Designing a nanobody against ribosomal protein S11

A tryptophan on a β-strand marks the binding site on ribosomal protein S11 from the red algal order Gelidiales. Its broad indole ring lies among leucine, isoleucine, tyrosine and threonine side chains, with a helix nearby.

The target sequence: MTNINYSKSLLLKVYFQPTNILFTLTFLEGSIVFWTSVGMWKIRGTKKLTLAAIEIALKAIFKKVAQLNCKFLHIELCGFNKNKKTITKLLKSGSTKIRSISDKTSNPHNGCRKKKSRRI

The starting nanobody (VHH): QLQLVESGGGLVQAGGSLRLSCTASGRADVMGWFRQGPGKEREFVALIIIEFGVIYYADSVKGRFTISRDNAKNTLYLQMNSLKSEDTAVYYCAANNKPEADVGEWKYWGKGTRVTVSS

Here is the predicted structure of the unmutated complex.
Amino acid sequence: MTNINYSKSLLLKVYFQPTNILFTLTFLEGSIVFWTSVGMWKIRGTKKLTLAAIEIALKAIFKKVAQLNCKFLHIELCGFNKNKKTITKLLKSGSTKIRSISDKTSNPHNGCRKKKSRRI
Amino acid sequence: QLQLVESGGGLVQAGGSLRLSCTASGRADVMGWFRQGPGKEREFVALIIIEFGVIYYADSVKGRFTISRDNAKNTLYLQMNSLKSEDTAVYYCAANNKPEADVGEWKYWGKGTRVTVSS
């Protein structure tokens, strides 16, 4: 039985930088509910992103998605990182119904680069 | 330990403006503003994820409030425009600076600064 209060759609934005990756989780209208970065899970004494840190960050995201009883997850990717394909695969292997995945790297609307402060 | 000191609260008429400041004693990965109105639960207002420059606002303040940061002074600002009586609250600065297992919890809090919006 689906309850309207439990059927919210969520937007996961993934911001890639060479040395770190940010995840923000919002409702579709843009209200933030959660965030984490891979850098927050790094082992002390290392500057490189590890698969373990990526998996821990993604587990935190999926835990929050489950807590919110999300019906659909939309994903926006922004930027470049060598782990981009790995993260995409890990996101798809989750149990959450993914409605869309889009790459906004060259078309920043509300992610990599704000529309009103665009510089080229 | 990270310390946060807010300032700039006061009494303002509806439709007016006020600018809050929060100075951090050290490095933060995220800084934000929360508020607690009379008889209400504390609610999110705005945040900035510093390394990425990513900013989020609560729906109730979008278009009226602007968060900004002076990295040299390690200071977070909240410019509050078009104030309403519903914005009356104690405003708290919050921050995190550690990669801990409890992601999304705000570890450091200021003492708050009071904003009263009169009609």
């Amino acid at each position: 039985m689906t309850n309207i209060n439990y059927s919210k759609s969520l937007l996961l934005k993934v911001y890639f930088q060479p040395t770190n990756i940010l995840f923000t989780l919002t409702f579709l209208e843009g209200s933030i509910v959660f965030w984490t970065s891979v850098g927050m899970w790094k082992i002390r004494g290392t500057k490189k992103l590890t698969l373990a840190a990526i998996e821990i960050a993604l587990k935190a995201i999926f835990k929050k998605v489950a807590q919110l009883n999300c019906k659909f997850l939309h994903i926006e990717l922004c930027g470049f990182n060598k782990n981009k394909k790995t993260i995409t695969k890990l996101l798809k292997s989750g149990s959450t119904k993914i409605r869309s995945i889009s790459d906004k790297t060259s078309n920043p609307h509300n992610g990599c680069r704000k529309k009103k402060s665009r510089r080229i | 330990q990270l310390q946060l000191v807010e300032s700039g609260g006061g009494l303002v008429q509806a439709g007016g403006s006020l600018r809050l400041s929060c100075t951090a004693s050290g490095r933060a990965d995220v800084m934000g503003w929360f508020r607690q109105g009379p008889g209400k639960e504390r609610e999110f207002v705005a945040l900035i994820i510093i390394e990425f420059g990513v900013i989020y606002y609560a729906d109730s303040v979008k278009g009226r409030f602007t968060i900004s940061r002076d990295n040299a002074k390690n200071t977070l600002y909240l410019q509050m425009n078009s104030l309403k009586s519903e914005d009356t609250a104690v405003y708290y600065c919050a921050a995190n600076n550690k990669p801990e297992a409890d992601v999304g919890e705000w570890k450091y809090w200021g003492k708050g600064t009071r904003v009263t919006v009169s009609s």

All structures and effects described here come from computation, not from experiment. Numbering runs sequentially along each chain, without an antibody scheme, and residues belong to the nanobody unless marked as the target's.

At the start, Val30 and Ile49 rest against that tryptophan, target Trp35. Phe52 and Val54 cover target Tyr15 and Leu22, while Phe44, Leu47 and Tyr56 gather around target Ile32. From the third binding loop, CDR3, Pro99 and Val103 reach the target's helical Met40 and Trp41. Each variant is made from, and compared with, the best design so far, called the parent.

1. Tyrosine in place of Ile49 is predicted to reduce binding. Ile49 fits against target Leu22 and Trp35, and with tyrosine the nanobody has no reliable modelled placement. A long ring with a polar tip may be too much for this hydrophobic space.

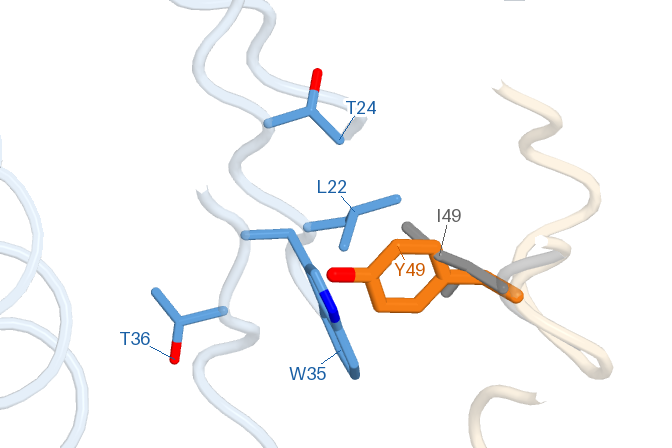
Tyrosine (orange) in place of Ile49 (gray), overlaid on the parent's pose near target Leu22 and Trp35 (blue). Each close-up shows one of several predicted models, with close polar atoms joined by dashes; some don't hold up in repeat predictions, and the text doesn't count them.

2. With leucine in place of Ile49 and arginine in place of Phe52, predicted affinity falls sharply. Phe52 spans target Tyr15, Gln17, Asn20, Ile21 and Leu22, a surface that a flexible, charged chain probably covers poorly. Leucine also alters the shape presented to target Trp35, and with no dependable complex to inspect, either change could be responsible.

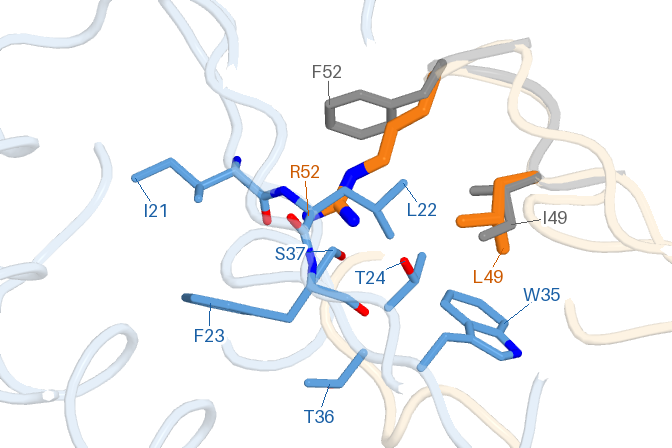
Leucine in place of Ile49 and arginine in place of Phe52, overlaid on the parent's pose near target Leu22 and Trp35.

3. Isoleucine in place of both Pro99 and Gly104 is predicted to reduce affinity greatly. In the parent, Pro99 lies against target Met40, and Gly104 grazes target Phe34 and Trp35. The variant's position is uncertain, but replacing the two residues with the most unusual backbone preferences plausibly reshapes CDR3.

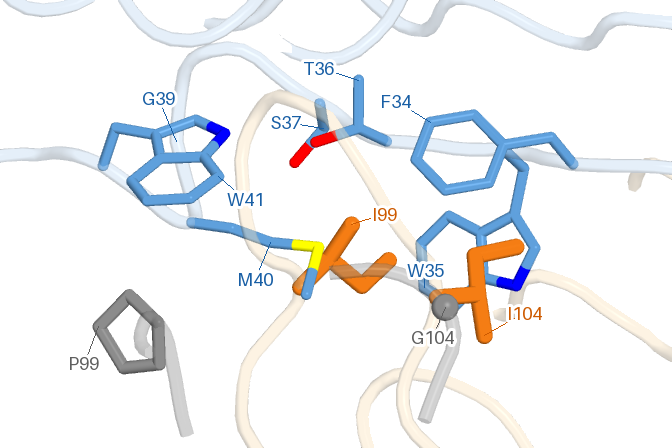
Isoleucine in place of Pro99 and Gly104, overlaid on the parent's pose near target Phe34, Trp35 and Met40.

4. The computed verdict on tryptophan in place of Phe52 and asparagine in place of Ile55 is much weaker binding. No convincing complex emerges. Ile55 has no lasting target contact, so suspicion falls on the larger ring beside target Tyr15 and Leu22, although the two effects are not separated.

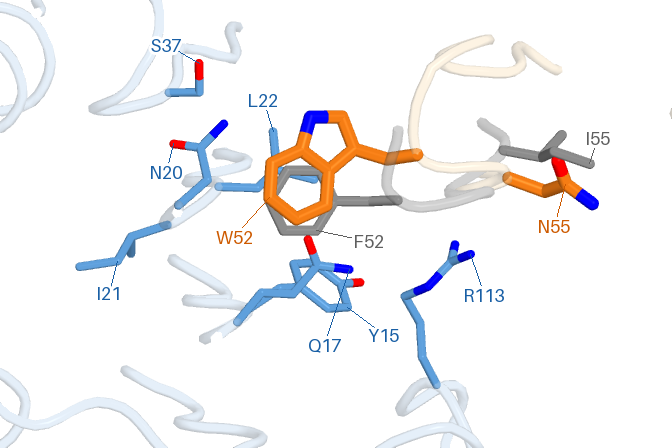
Tryptophan in place of Phe52 and asparagine in place of Ile55, with target Tyr15, Asn20 and Leu22.

5. What glycine in place of Glu51 and threonine in place of Pro99 do to predicted binding is reduce it severely. They remove a side chain that hydrogen-bonds to target Asn20 and a ring that meets target Met40. Both may also loosen their loops, which would fit the lack of a settled placement.

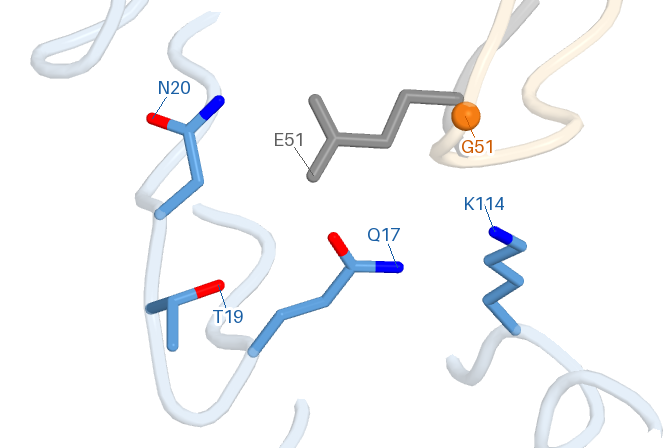
Glycine in place of Glu51, with target Gln17, Asn20 and Lys114.

6. For glycine in place of Glu51 alone, predicted affinity falls. The placement is again unreliable, suggesting that this parent benefits from glutamate's bond to target Asn20 or its stiffer backbone. The loss is smaller than in variant 5, so threonine at 99 appears to add harm there.

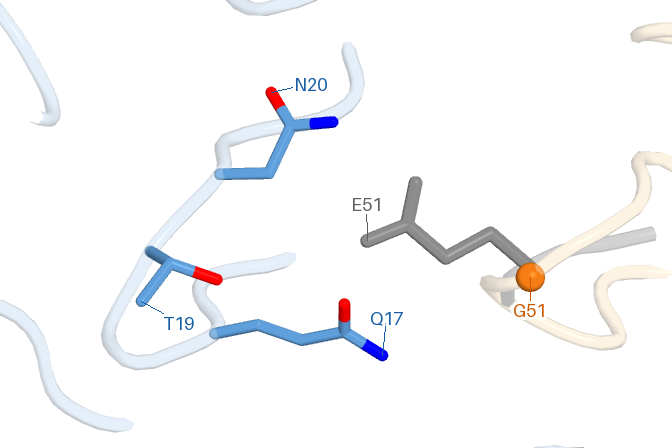
Glycine in place of Glu51, with target Gln17, Thr19 and Asn20.

7. Lysine in place of Ile55, with glycine in place of Lys98, is predicted to enhance affinity. Position 55, previously unengaged, gains a hydrogen bond to target Asn110 involving the backbone, while position 98 still only brushes target Met40. Elsewhere, Asp29 settles on target Met40 and Ala101 on target Trp35, and Val103 leaves target Phe34. Glycine may let CDR3 reseat, but neither substitution can take sole credit. Both are carried forward.

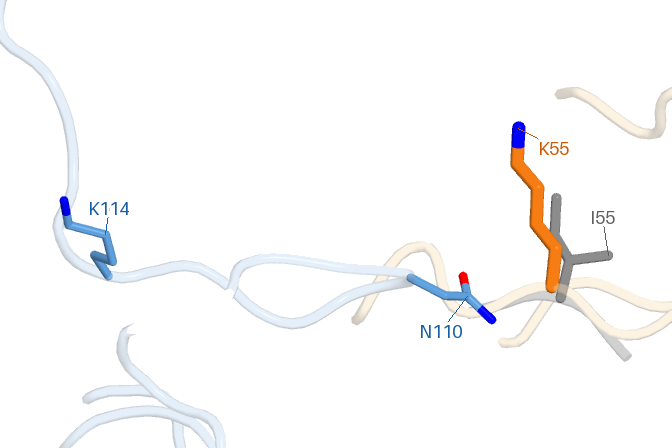
Lysine in place of Ile55, with target Asn110 and Lys114.

8. The computed verdict on valine in place of Ile49 and threonine in place of Glu51 is greatly reduced binding. Both side chains become shorter, and the complex is poorly defined. Valine may underfill the space by target Leu22 and Trp35, while threonine may fall short of target Asn20.

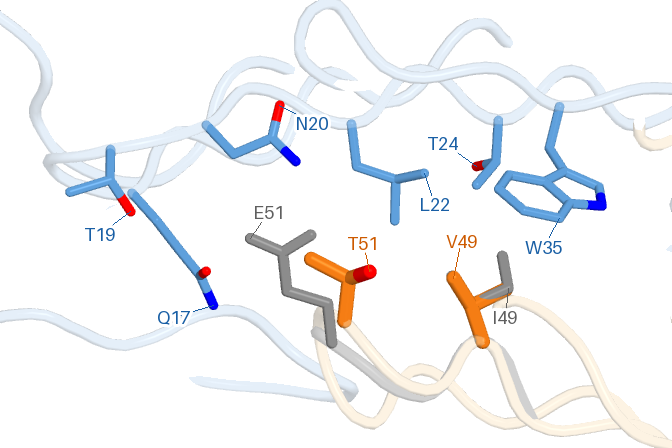
Valine in place of Ile49 and threonine in place of Glu51, overlaid on the parent's pose near target Asn20, Leu22 and Trp35.

9. The expected effect of valine in place of Pro99 and tryptophan in place of Ala101 is to reduce binding. Position 99 loses its backbone hydrogen bond with target Thr36 and its contact with target Trp41. Where alanine sits against target Trp35, tryptophan merely skims target Met40. The nanobody shifts, perhaps to accommodate the bulk, breaking the salt bridge from Asp102 to target Lys64 and parting Val103 from target Ile32.

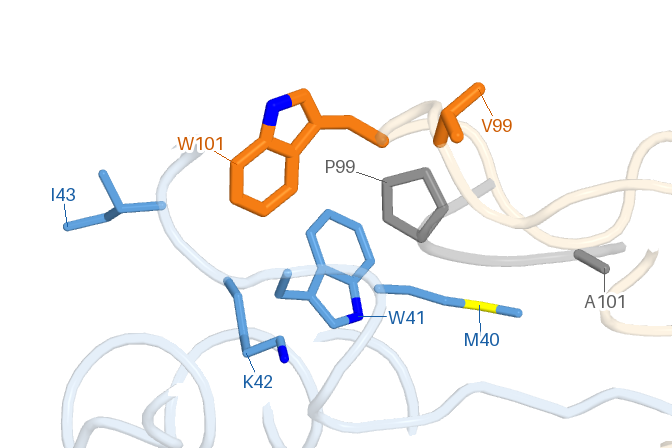
Valine in place of Pro99 and tryptophan in place of Ala101, with the parent overlaid on the new pose near target Met40 and Trp41.

10. With isoleucine in place of Phe52 and histidine in place of Tyr56, predicted affinity drops steeply. Tyr56 hydrogen-bonds to target Thr24 and lies across target Thr26 and Ile32, a combination the shorter histidine may not manage. Position 52 also loses its flat ring, and no trustworthy arrangement remains.

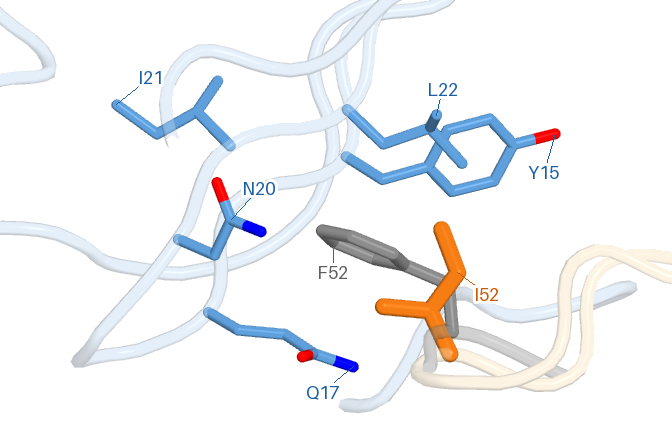
Isoleucine in place of Phe52, overlaid on the parent's pose near target Tyr15, Asn20 and Leu22.

11. Lysine in place of Val54, with tyrosine in place of Pro99, is predicted to weaken affinity greatly. The new contacts are uncertain. Lysine brings charge to where valine covers target Tyr15 and Leu22, and tyrosine may disturb the loop's fit against target Thr36 and Trp41.

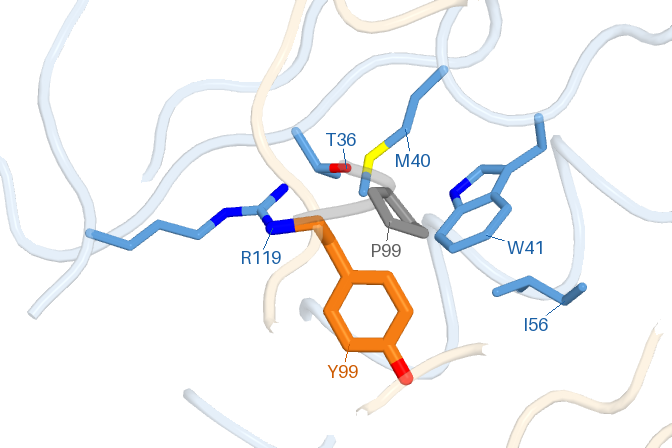
Tyrosine in place of Pro99, with target Thr36, Met40 and Trp41.

12. The modelled verdict on threonine in place of Leu47 and tyrosine in place of Phe52 is far weaker binding. Threonine offers target Ile32 less hydrophobic surface, and tyrosine's hydroxyl may lack room or a partner in the patch phenylalanine covers. Without a credible complex, both explanations remain open.

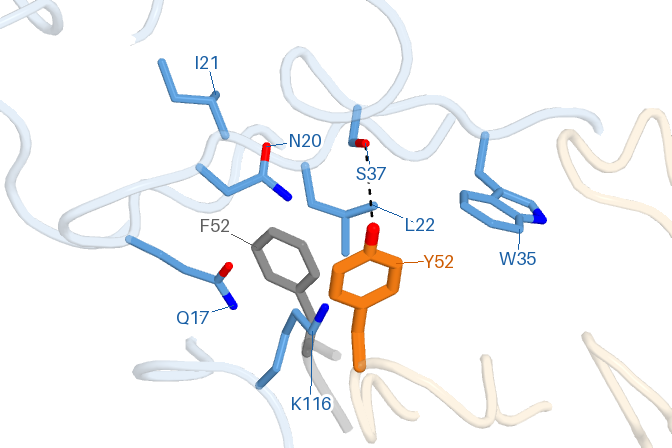
Tyrosine in place of Phe52, with target Asn20, Ile21 and Leu22.

13. What asparagine in place of Asp29 and glycine in place of Glu51 do to predicted binding is improve it. Asn29 stays against target Met40, Gly51 trades the bond to target Asn20 for a backbone hydrogen bond with target Gln17, and Leu47 now reaches target Trp35. The same glycine is unfavorable in variant 6, so its effect seems to depend on context, whether Asn29 or the substitutions from variant 7, unless Asn29 simply outweighs it. This variant becomes the parent.

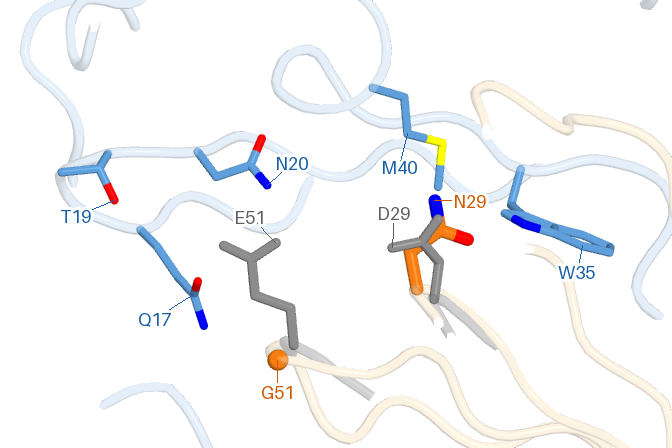
Asparagine in place of Asp29 and glycine in place of Glu51, with target Gln17, Asn20 and Met40.

14. For isoleucine in place of Phe52 with proline in place of Glu100, computed affinity falls a long way. Glu100 has only glancing contact with target Trp35 and Met40, though proline could strain the loop. As in variant 10, the nanobody finds no clear seat, which points toward the shared loss of phenylalanine without proving it.

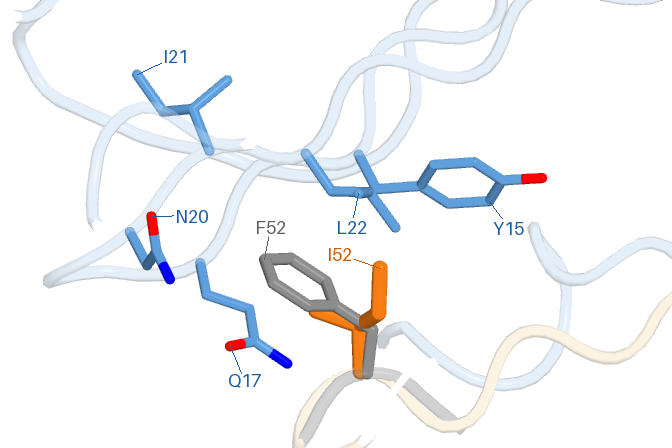
Isoleucine in place of Phe52, overlaid on the parent's pose near target Tyr15, Gln17 and Leu22.

15. Aspartate in place of both Gly51 and Tyr56 is predicted to reduce affinity severely. Position 51 loses its hydrogen bond with target Gln17. Asp56 gives up target Thr24 and Thr26, instead touching target Ser31 and Ile32 and bonding to the latter's backbone. The nanobody moves, separating Asn29, Phe44 and Leu47 from target Met40, Ile32 and Trp35, respectively. The new hydrogen bond apparently cannot repay the lost packing.

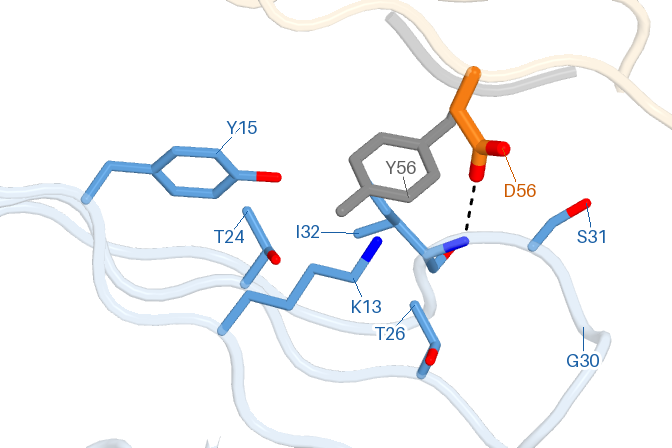
Aspartate in place of Tyr56, with target Thr24, Thr26, Ser31 and Ile32.

16. The computed verdict on glycine in place of Ala101 is greatly improved binding. Alanine's packing against target Trp35 disappears, but the hydrogen bond between their backbones persists, and Pro99 gains a backbone hydrogen bond with target Trp41. Here a single substitution earns the credit, probably because losing the methyl group lets CDR3 lie more comfortably along the strand. Gly101 is carried forward.

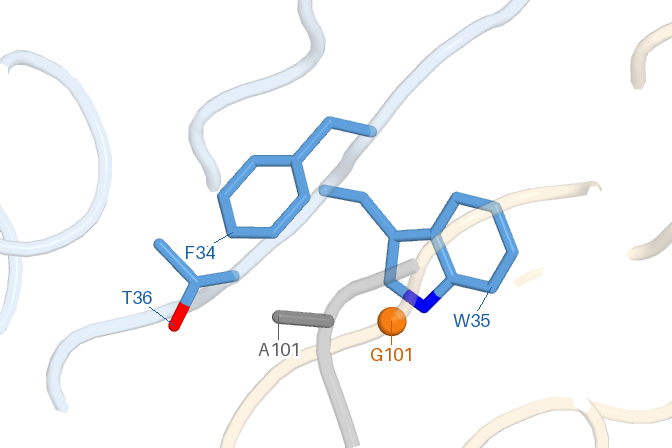
Glycine in place of Ala101, with target Phe34, Trp35 and Thr36.

17. The expected effect of phenylalanine in place of Val30 and isoleucine in place of Asn96 is to reduce binding sharply. Val30 already meets target Trp35, so a ring may crowd it. Asn96 has no stable target contact but could support the loop, and the variant's placement is too doubtful to distinguish these causes.

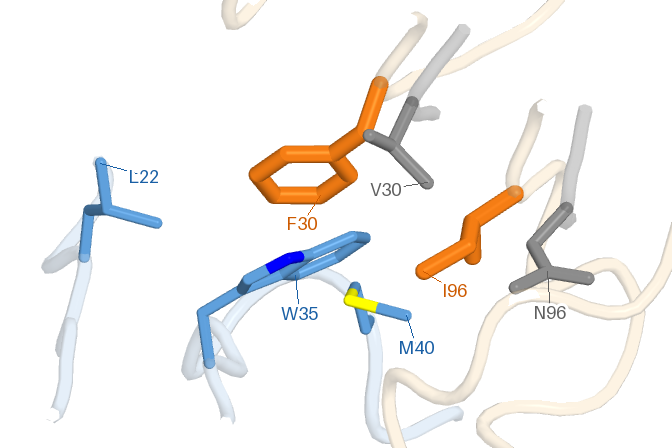
Phenylalanine in place of Val30 and isoleucine in place of Asn96, with target Leu22, Trp35 and Met40.

18. With leucine in place of Pro99, predicted affinity falls. Leucine keeps the backbone hydrogen bond with target Thr36 and still leans on target Trp41, but loses the hydrogen bond to that tryptophan and the contact with target Met40. Proline's ring seems to supply a backbone geometry that hydrophobicity alone cannot.

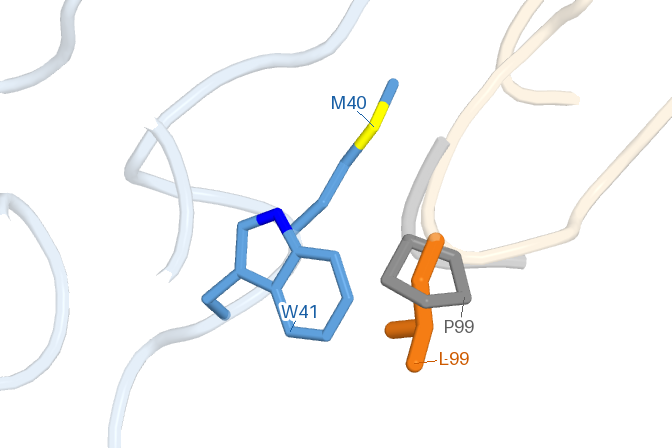
Leucine in place of Pro99, with target Met40 and Trp41.

19. Tryptophan in place of Glu100, with isoleucine in place of Gly101, is predicted to reduce affinity greatly. In this parent, Glu100 rests on target Phe34 and Trp41, and Gly101 pairs with the backbone of target Trp35. Both replacements only skim the surface, and Pro99 loses its hydrogen bond with target Trp41. Added bulk probably lifts the loop off the strand.

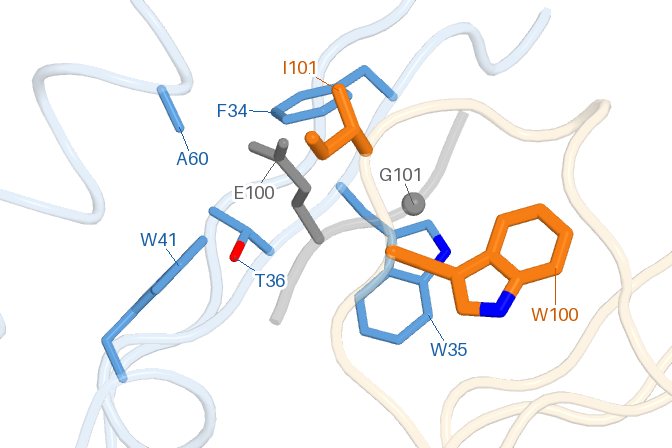
Tryptophan in place of Glu100 and isoleucine in place of Gly101, with target Phe34, Trp35 and Trp41.

The best design is variant 16, which differs from the start by Asn29, Gly51, Lys55, Gly98 and Gly101. Its interface is modelled with confidence, and it is predicted to bind far better than the starting nanobody.

Its sequence: QLQLVESGGGLVQAGGSLRLSCTASGRANVMGWFRQGPGKEREFVALIIIGFGVKYYADSVKGRFTISRDNAKNTLYLQMNSLKSEDTAVYYCAANNGPEGDVGEWKYWGKGTRVTVSS

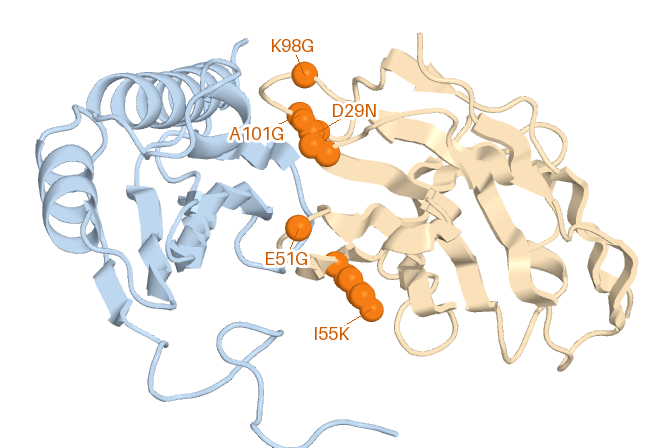
The final complex, with the target pale blue, the nanobody pale orange and the side chains that differ from the start as orange spheres.

Against this target, the predictions favor closely fitted hydrophobic cover over the strands. Medium-sized aliphatic side chains, Val30, Leu47 and Ile49, surround target Trp35. Phe52 and Val54 cover target Tyr15 and Leu22, Phe44 meets target Ile32, and Tyr56 combines aromatic packing with a hydrogen bond to target Thr24. Every variant replacing Phe52 or Tyr56 fares far worse, although each carries a second substitution.

They also favor a CDR3 whose backbone can reach the target. Pro99 hydrogen-bonds with target Thr36 and Trp41, Gly101 and Val103 pair with the backbones of target Trp35 and Val33, and the acidic Asp102 forms a salt bridge with target Lys64. Asn29, Gly51, Lys55 and Gly98 are supported only in combination. The predictions argue against resizing Ile49, bringing charge into the hydrophobic contacts, replacing Pro99, or adding bulk at position 101, where glycine does best.